User: The target is the toxin component of a toxin-antitoxin system, a RelE-family protein from Lactobacillales; the sequence may be one domain of it. The binder is a nanobody, numbered here straight along its chain.
Target sequence: MEKPEFETYKRPNGHDEFDEWLQQLPIKDRAKLLQVITDTQDQGLLVAQRMTWVKKIASAKNVYELRSKVSSNIQRALYFHVKGPNVAVKFN
Starting binder sequence: DVQLVESGGGLVQPGGSLRLSCAYSGSISSQGLVDWYRQAPGKERELVAGITYIRFIGADSTNYADSVKGRFTISRDSAKNTVYLQMNSLKPEDTAVYYCNAADADYDDMYEYWGQGTQVTVSS

Co-folded model of the target and the binder:
Amino acid sequence: MEKPEFETYKRPNGHDEFDEWLQQLPIKDRAKLLQVITDTQDQGLLVAQRMTWVKKIASAKNVYELRSKVSSNIQRALYFHVKGPNVAVKFN
Amino acid sequence: DVQLVESGGGLVQPGGSLRLSCAYSGSISSQGLVDWYRQAPGKERELVAGITYIRFIGADSTNYADSVKGRFTISRDSAKNTVYLQMNSLKPEDTAVYYCNAADADYDDMYEYWGQGTQVTVSS
């Protein structure tokens, strides 16, 4: 099964909206979200879907959600696939 | 088994500089997440700066409290398992106990660690 390579979208001025949002999270929520991203890359999208780390957003074409949970706090990051011989995704 | 040890605190005159170190042992974080907090007498603990290694970017990302932007710089030396807080242009209002805080996660668990603190006193 394909193993995705995540990347963020940086604006031409260097702003990275995902990074800015990530830095606002409490340290535990940051740690868990980054671990889920790492596990998804390492284990592949089939495993990630089975573990409920990712899902397709039914109402939008090419939009997916990566989720992490710490206690009652749920973080959701939207991503989409881009072109290439490998699965490459971008967080929005 | 994970330990955080702060060092580098002391007494310094206004306008001076100090470099705090947070040395960590064991596998405290594969993601490299360390925050510095401080607590002044009679005040609540507040976030000062944070550094986060983002593996899929391959780089550290940093953030700062507004009160320290442009004066403090957080950095990492991975070879030494140490995060630094370079504190320049120190003011009396920077007087506090400074704590490093780290987090790690695996599939099922989150771990959070705090150091013992190091005193910084800015006084003429």
Where does the binder sit?

Expert: Mostly on the target's helices, where greasy residues such as F18, L22, I27, L34 and I37 lie among basic ones, K28, R30 and K32. Strand residues F6, E7, T8 and V70 and loop residue W53 complete the site. All three CDRs of the binder take part, along with framework residues S61 and N63. The structures and the binding outcomes alike are computer estimates; nothing here has been measured. Each trial is judged against the parent sequence, meaning the best design so far.

User: Start with CDR1. L33 lies against target residues I27, R30 and A31. Had L33F been chosen, would the binder be expected to hold the target more firmly?

Expert: No, far less firmly, by prediction. The parent sequence keeps L33. The model finds no reliable placement for F33, so its new contacts can't be read. Phenylalanine is bulkier than leucine, and a likely reason is that this spot has little room for the extra size.

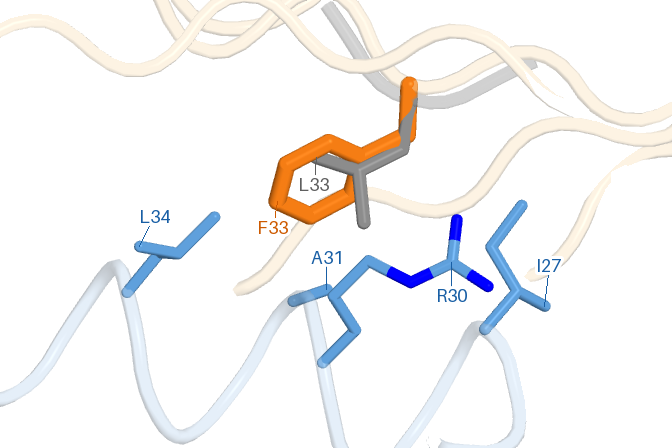
L33F in close-up, with the old side chain in gray, the new one in orange and target residues I27, R30, A31 and L34 in blue. Dashes in these pictures mark polar contacts in a single prediction; the description keeps to bonds found in a majority of the models.

User: In CDR2, T52 hydrogen-bonds to the target's Q23 and R30. Is predicted binding lost with T52S?

Expert: No, it's gained, and the change is carried forward: S52 joins the parent sequence. S52 keeps the hydrogen bonds to Q23 and R30, as serine still has a hydroxyl. Elsewhere, the binder's Y107 no longer rests against target D39. The listed contacts don't explain the gain; perhaps the slightly smaller side chain simply sits more easily here.

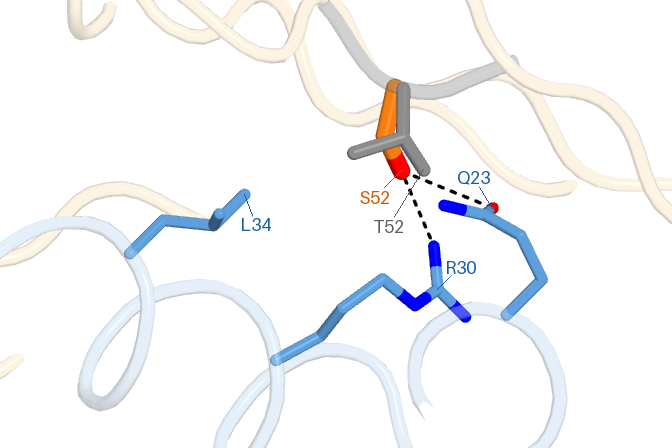
T52S in close-up, with target residues Q23, R30 and L34.

User: Back to CDR1, where D35 touches target I27 and forms a salt bridge with target R30. Does the D35I variant still hold onto the target as well as before?

Expert: No, it is predicted to hold on far less well, so D35 stays. The model gives no trustworthy position for I35. Isoleucine carries no charge, so it can't replace the salt bridge to R30, and that is the probable cause.

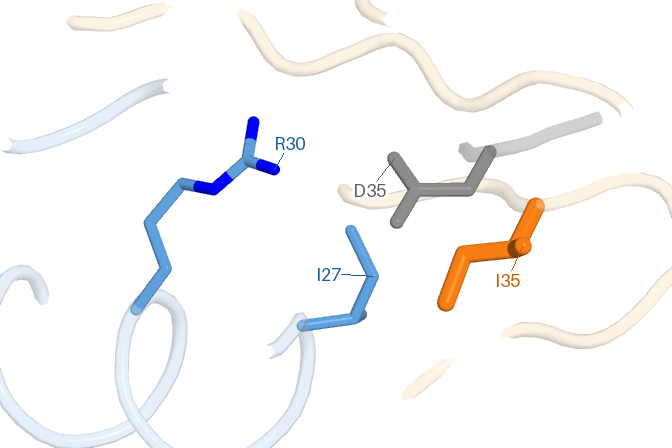
D35I in close-up, with target residues I27 and R30.

User: What about CDR3? D106 has no steady contact with the target in the current parent sequence. Would D106E make the binder hold more firmly?

Expert: No, about as firmly as before, the model suggests, and the parent sequence is unchanged. E106 comes only lightly near target Q35, while the binder's S61 loses its contact with Q23. Glutamate keeps the negative charge and is just one carbon longer, so a small effect is unsurprising.

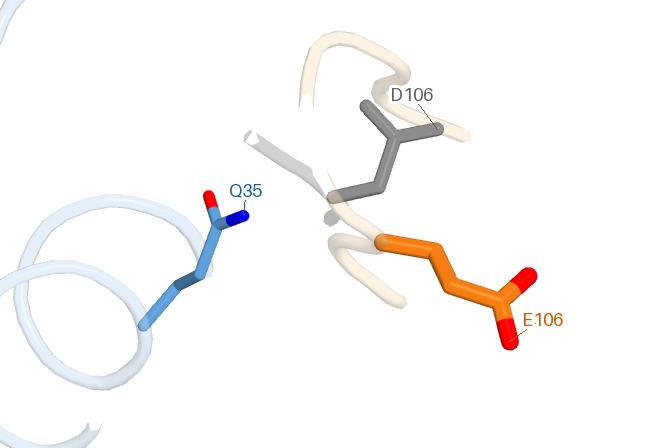
D106E in close-up, with target residue Q35.

User: Y53 in CDR2 makes only slight contact with target L34. Is binding expected to be lost with Y53D?

Expert: Yes, predicted binding declines, though not drastically, and Y53 is retained. D53 has no steady target contact. Around it, F56 gains contact with L34 and I57 with D19, but S52 loses its hydrogen bond to R30 and R55 its contact with T38. Swapping a large aromatic side chain for a small charged one may remove useful surface near L34, though the mixed contacts leave that uncertain.

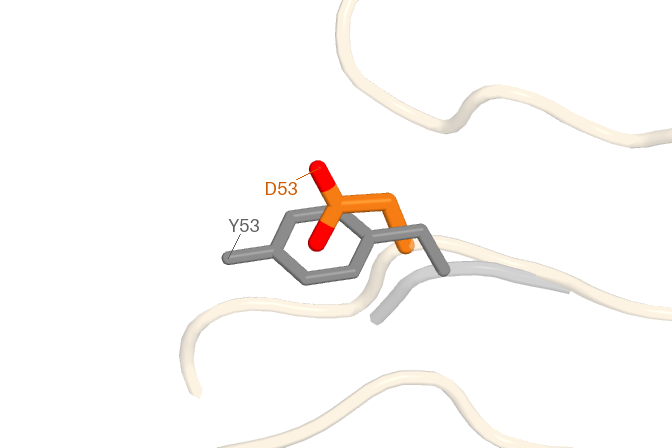
Y53D in close-up, where no target residue is close enough to be drawn.

User: Also in CDR2, F56 reaches five target residues: F6, E7, T8, F18 and I37. Does the F56L variant still hold on as well?

Expert: No, much less well, according to the prediction. F56 remains in the parent sequence. L56 has no dependable modelled placement, so no new contacts can be named. Leucine is greasy too, so greasiness alone seems not to be enough; its smaller side chain may fill this patch less completely.

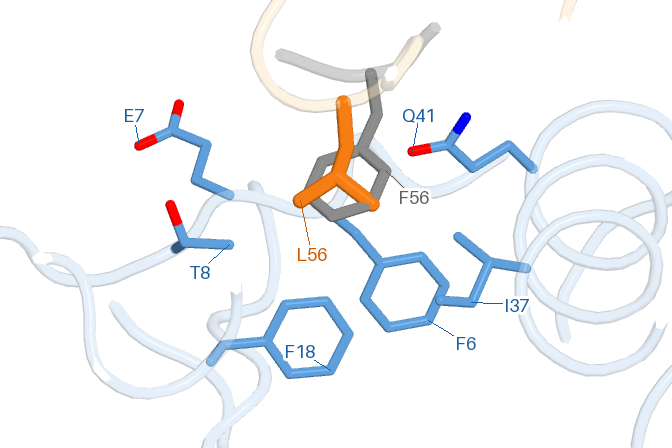
F56L in close-up, with target residues F6, E7, T8, F18, I37 and Q41.

User: G32 in CDR1 has no steady target contact. Had G32D been chosen, would a firmer hold be predicted?

Expert: Yes, more firmly, and D32 enters the parent sequence alongside S52. Yet D32 makes no steady target contact either, and the binder's R55 loses both its contact with T38 and its salt bridge with D42. The contacts therefore don't explain the gain. An added negative charge may suit a target surface rich in lysine and arginine, but that is only a tentative guess.

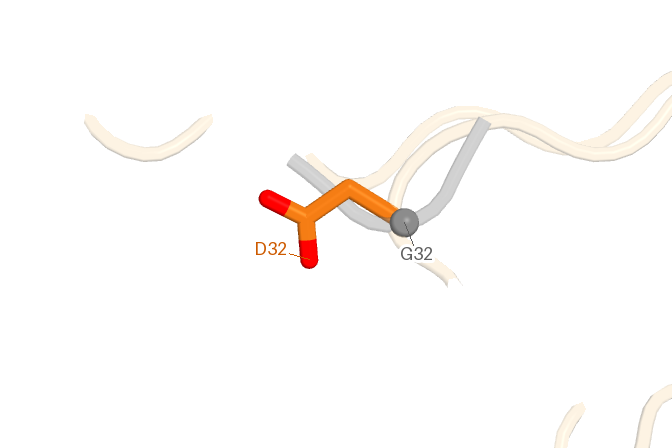
G32D in close-up, where no target residue is close enough to be drawn.

User: The parent sequence has now changed, so F56L can be tried again. F56 still touches target F6, E7, T8, F18 and I37. Is binding lost this time?

Expert: Yes, the computed binding again drops sharply, and F56 stays. This time the model does place L56: it touches T8 and I37 but no longer F6, E7 or F18. I54 gains contact with L34, and I57 with D19, without making up for the change. The smaller side chain covering less of the patch is a reasonable inference.

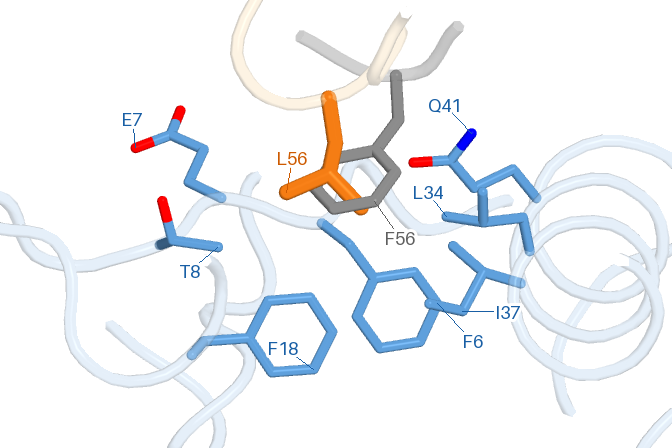
F56L in close-up on the updated parent sequence, with target residues F6, E7, T8, F18, L34, I37 and Q41.

User: In CDR3, Y107 hydrogen-bonds to target K32 through its backbone and lies against target W53. Does the Y107D variant hold on as well as before?

Expert: Yes, just as well, by the model's estimate, so there is no reason to replace Y107. D107 has only faint contact with K32 and Q35, and S61 loses its contact with Q23. Since the outcome hardly moves, the tyrosine ring's contact with W53 seems to contribute little.

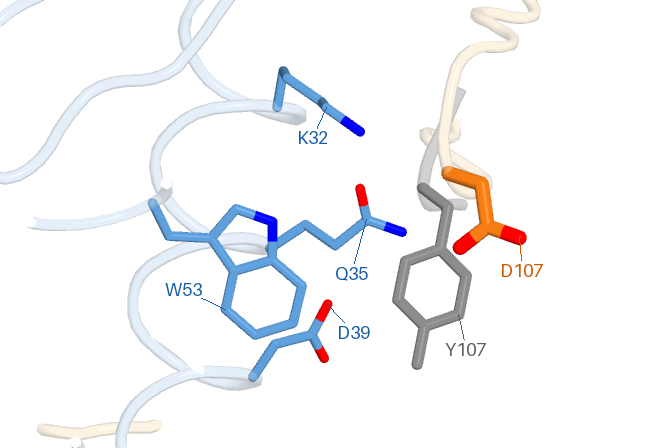
Y107D in close-up, with target residues K32, Q35, D39 and W53.

User: And Y107V, at the same position and from the same starting contacts, to K32 and W53? Would it be predicted to hold more firmly?

Expert: No, about as firmly as before, and Y107 stays. V107 keeps the backbone hydrogen bond to K32 but loses the contact with W53. That bond doesn't depend on the side chain's chemistry, which may be part of why this position is tolerant.

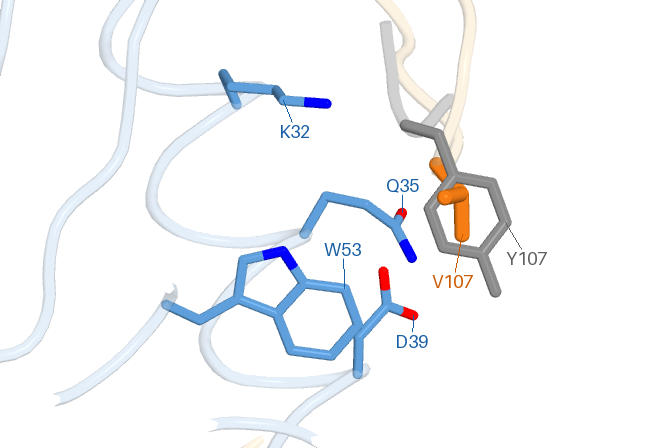
Y107V in close-up, with target residues K32, Q35, D39 and W53.

User: S52, now in the parent sequence, hydrogen-bonds to target Q23 and R30. Is binding lost with S52P?

Expert: Yes, a large decline is predicted, and S52 is kept. The model can't place P52 with confidence. Proline has no hydroxyl to hydrogen-bond with Q23 or R30, and its ring stiffens the backbone; either could be responsible.

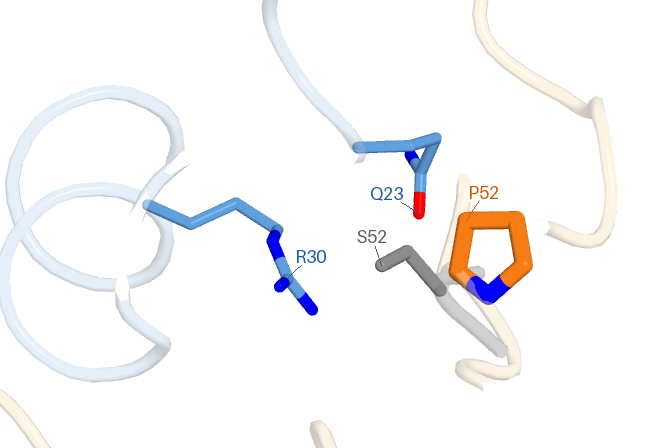
S52P in close-up, with target residues Q23 and R30.

User: Return to F56, with its contacts to target F6, E7, T8, F18 and I37. Does the F56V variant still hold the target as well?

Expert: No, far less well in the model's estimate, and F56 is retained. V56 gets no reliable placement. Valine is much smaller than phenylalanine, so it probably leaves part of the greasy patch uncovered.

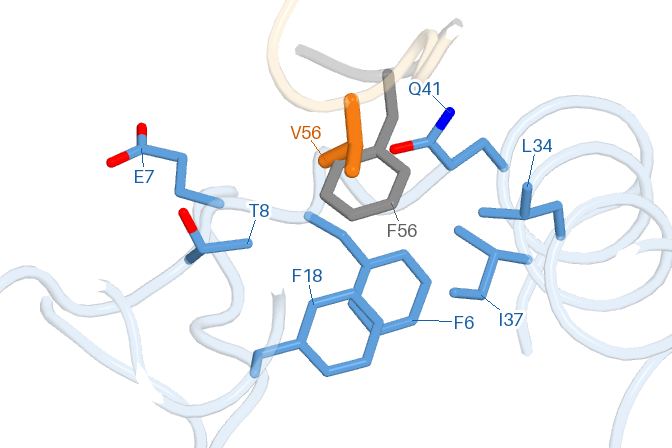
F56V in close-up, with target residues F6, E7, T8, F18, L34, I37 and Q41.

User: M110 in CDR3 lies against target K28 and K32. Had M110A been chosen, would the binder be expected to hold more firmly?

Expert: Yes, more firmly, and A110 joins S52 and D32 in the parent sequence. A110 touches K28 and V70 but not K32, and nearby E112 loses its salt bridge with K28. The contact list doesn't account for the gain. Alanine is small, so less crowding beside the lysines is one possibility.

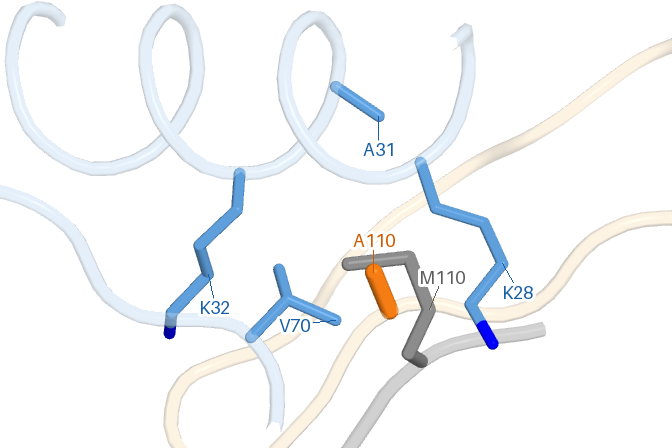
M110A in close-up, with target residues K28, A31, K32 and V70.

User: Next to it, D109 makes slight contact with target K32. Is binding lost with D109E?

Expert: No, it's preserved, as far as the prediction can tell, and the parent sequence keeps D109. E109 is likewise only lightly in contact with K32, though D106 loses its backbone hydrogen bond to that lysine. The charge is unchanged and the side chain only slightly longer, which fits the flat result.

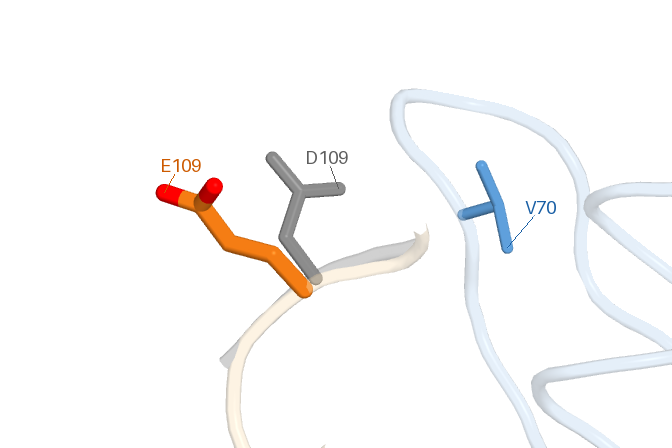
D109E in close-up, with target residue V70.

User: N101, also in CDR3, touches target I27. Does the N101L variant hold on as well as before?

Expert: Yes, just as well, according to the model, and N101 stays. L101 still touches I27. A greasy side chain might be expected to suit isoleucine better, but no advantage shows in the prediction.

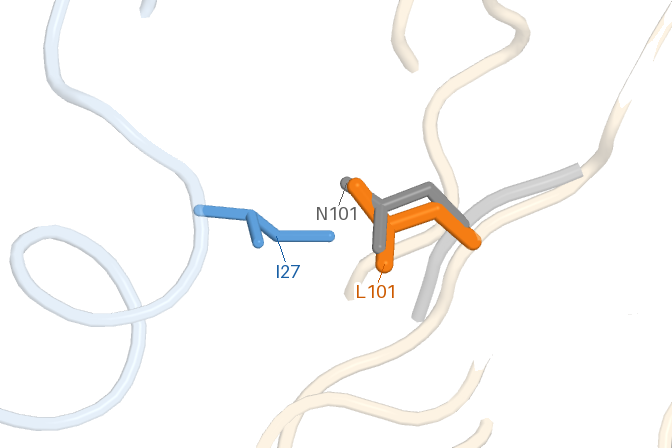
N101L in close-up, with target residue I27.

User: D35 again, with its contact to target I27 and its salt bridge to target R30. Would D35W be expected to give a firmer hold?

Expert: No, a far weaker one, so D35 remains. W35 does touch both I27 and R30, but the salt bridge is gone. S52 also loses its hydrogen bond to Q23, I54 its contact with L22, and N101 its contact with I27. Touching R30 without a negative charge seems insufficient, and tryptophan's bulk may disturb the neighbors as well.

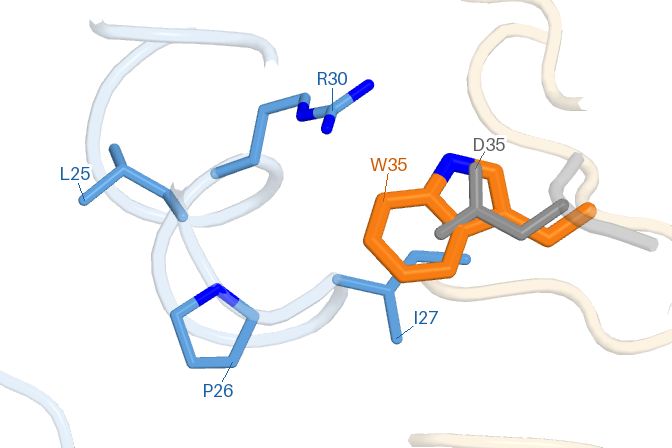
D35W in close-up, with target residues L25, P26, I27 and R30.

User: F56 touches target F6, E7, T8, F18 and I37 as before. Is binding lost with F56I?

Expert: No, it's predicted to be preserved, though not improved, so F56 stays. I56 keeps F6, T8 and I37 but loses E7 and F18, while L33 gains contact with L34 and I57 with D19. An aromatic ring therefore doesn't look strictly necessary. Isoleucine is the same size as leucine, so size alone can't separate them; their different branching may matter.

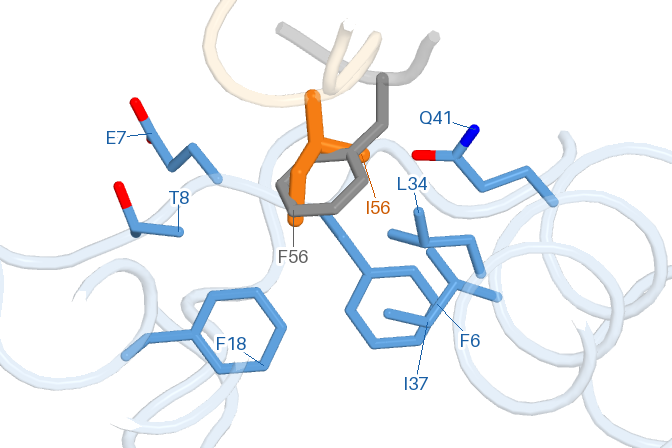
F56I in close-up, with target residues F6, E7, T8, F18, L34, I37 and Q41.

User: And a charged residue there? With F56 in its usual contacts, to target F6, E7, T8, F18 and I37, does the F56E variant hold on as well?

Expert: No, it is expected to hold on less well, and F56 is kept. E56 touches F6 and I37 and hydrogen-bonds to Q41. L33 gains L34, I57 gains D19 and R55 regains a salt bridge with D42, but S52 loses its hydrogen bond to Q23. The likely drawback is a charged side chain set among greasy residues.

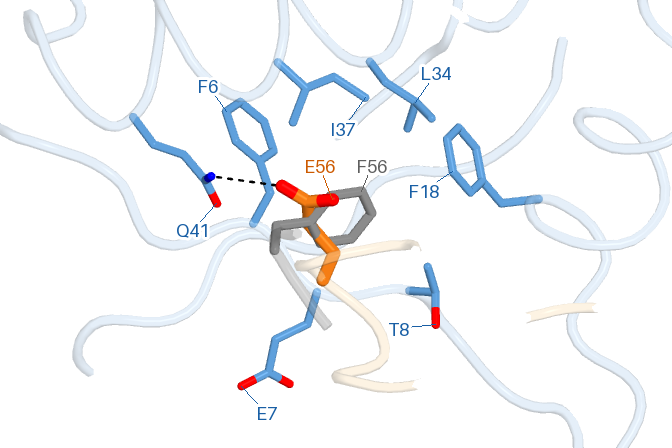
F56E in close-up, with target residues F6, E7, T8, F18, L34, I37 and Q41.

User: N101 touches target I27. Had N101W been chosen, would the predicted hold be firmer?

Expert: No, far less firm, and N101 stays. The model finds no dependable placement for W101. Leucine is tolerated here, so the loss of asparagine's polarity is unlikely to be the problem; tryptophan's much greater bulk is the likelier one.

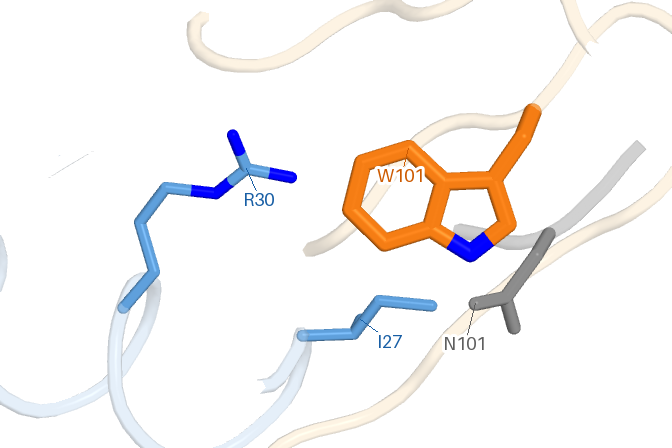
N101W in close-up, with target residues I27 and R30.

User: Which design is the overall best, then?

Expert: The parent sequence as it now stands, which carries T52S/G32D/M110A. It is predicted to bind far better than the starting design, though its modelled interface is only moderately confident.
Final binder sequence: DVQLVESGGGLVQPGGSLRLSCAYSGSISSQDLVDWYRQAPGKERELVAGISYIRFIGADSTNYADSVKGRFTISRDSAKNTVYLQMNSLKPEDTAVYYCNAADADYDDAYEYWGQGTQVTVSS

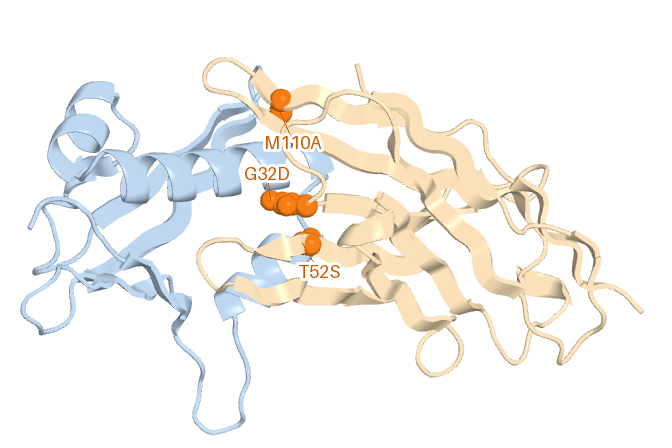
The whole final complex, with the target in pale blue, the binder in pale orange and the side chains that differ from the start as orange spheres.

User: What does this target want from a binder?

Expert: The predictions favor a greasy core with well-placed polar and charged partners around it. At position 56, facing target F6, T8, F18 and I37, they favor phenylalanine, with isoleucine about equal; leucine, valine and glutamate all do worse. At 35, they favor aspartate, which pairs with target R30; neither uncharged replacement is tolerated. At 52, a small hydroxyl side chain suits target Q23 and R30, serine better than threonine, while proline is strongly disfavored.

Bulk needs care. Leucine at 33 is preferred to phenylalanine beside target I27, R30 and A31, and position 101 accepts asparagine or leucine but not tryptophan. At 110, alanine beats methionine near target K28 and V70. Tyrosine at 53 is preferred to aspartate, though only that one swap was tried.

Other positions leave more freedom. Position 107 tolerates tyrosine, aspartate or valine, and 106 and 109 accept either acidic residue, the only kind tried there. Aspartate at 32 helps in the prediction without touching the target, so its benefit is real only as far as the model is, and its cause stays open. In short, the predictions favor keeping F56, D35 and S52, and avoiding oversized side chains at 33 and 101, the loss of negative charge at 35, and a charge at 56.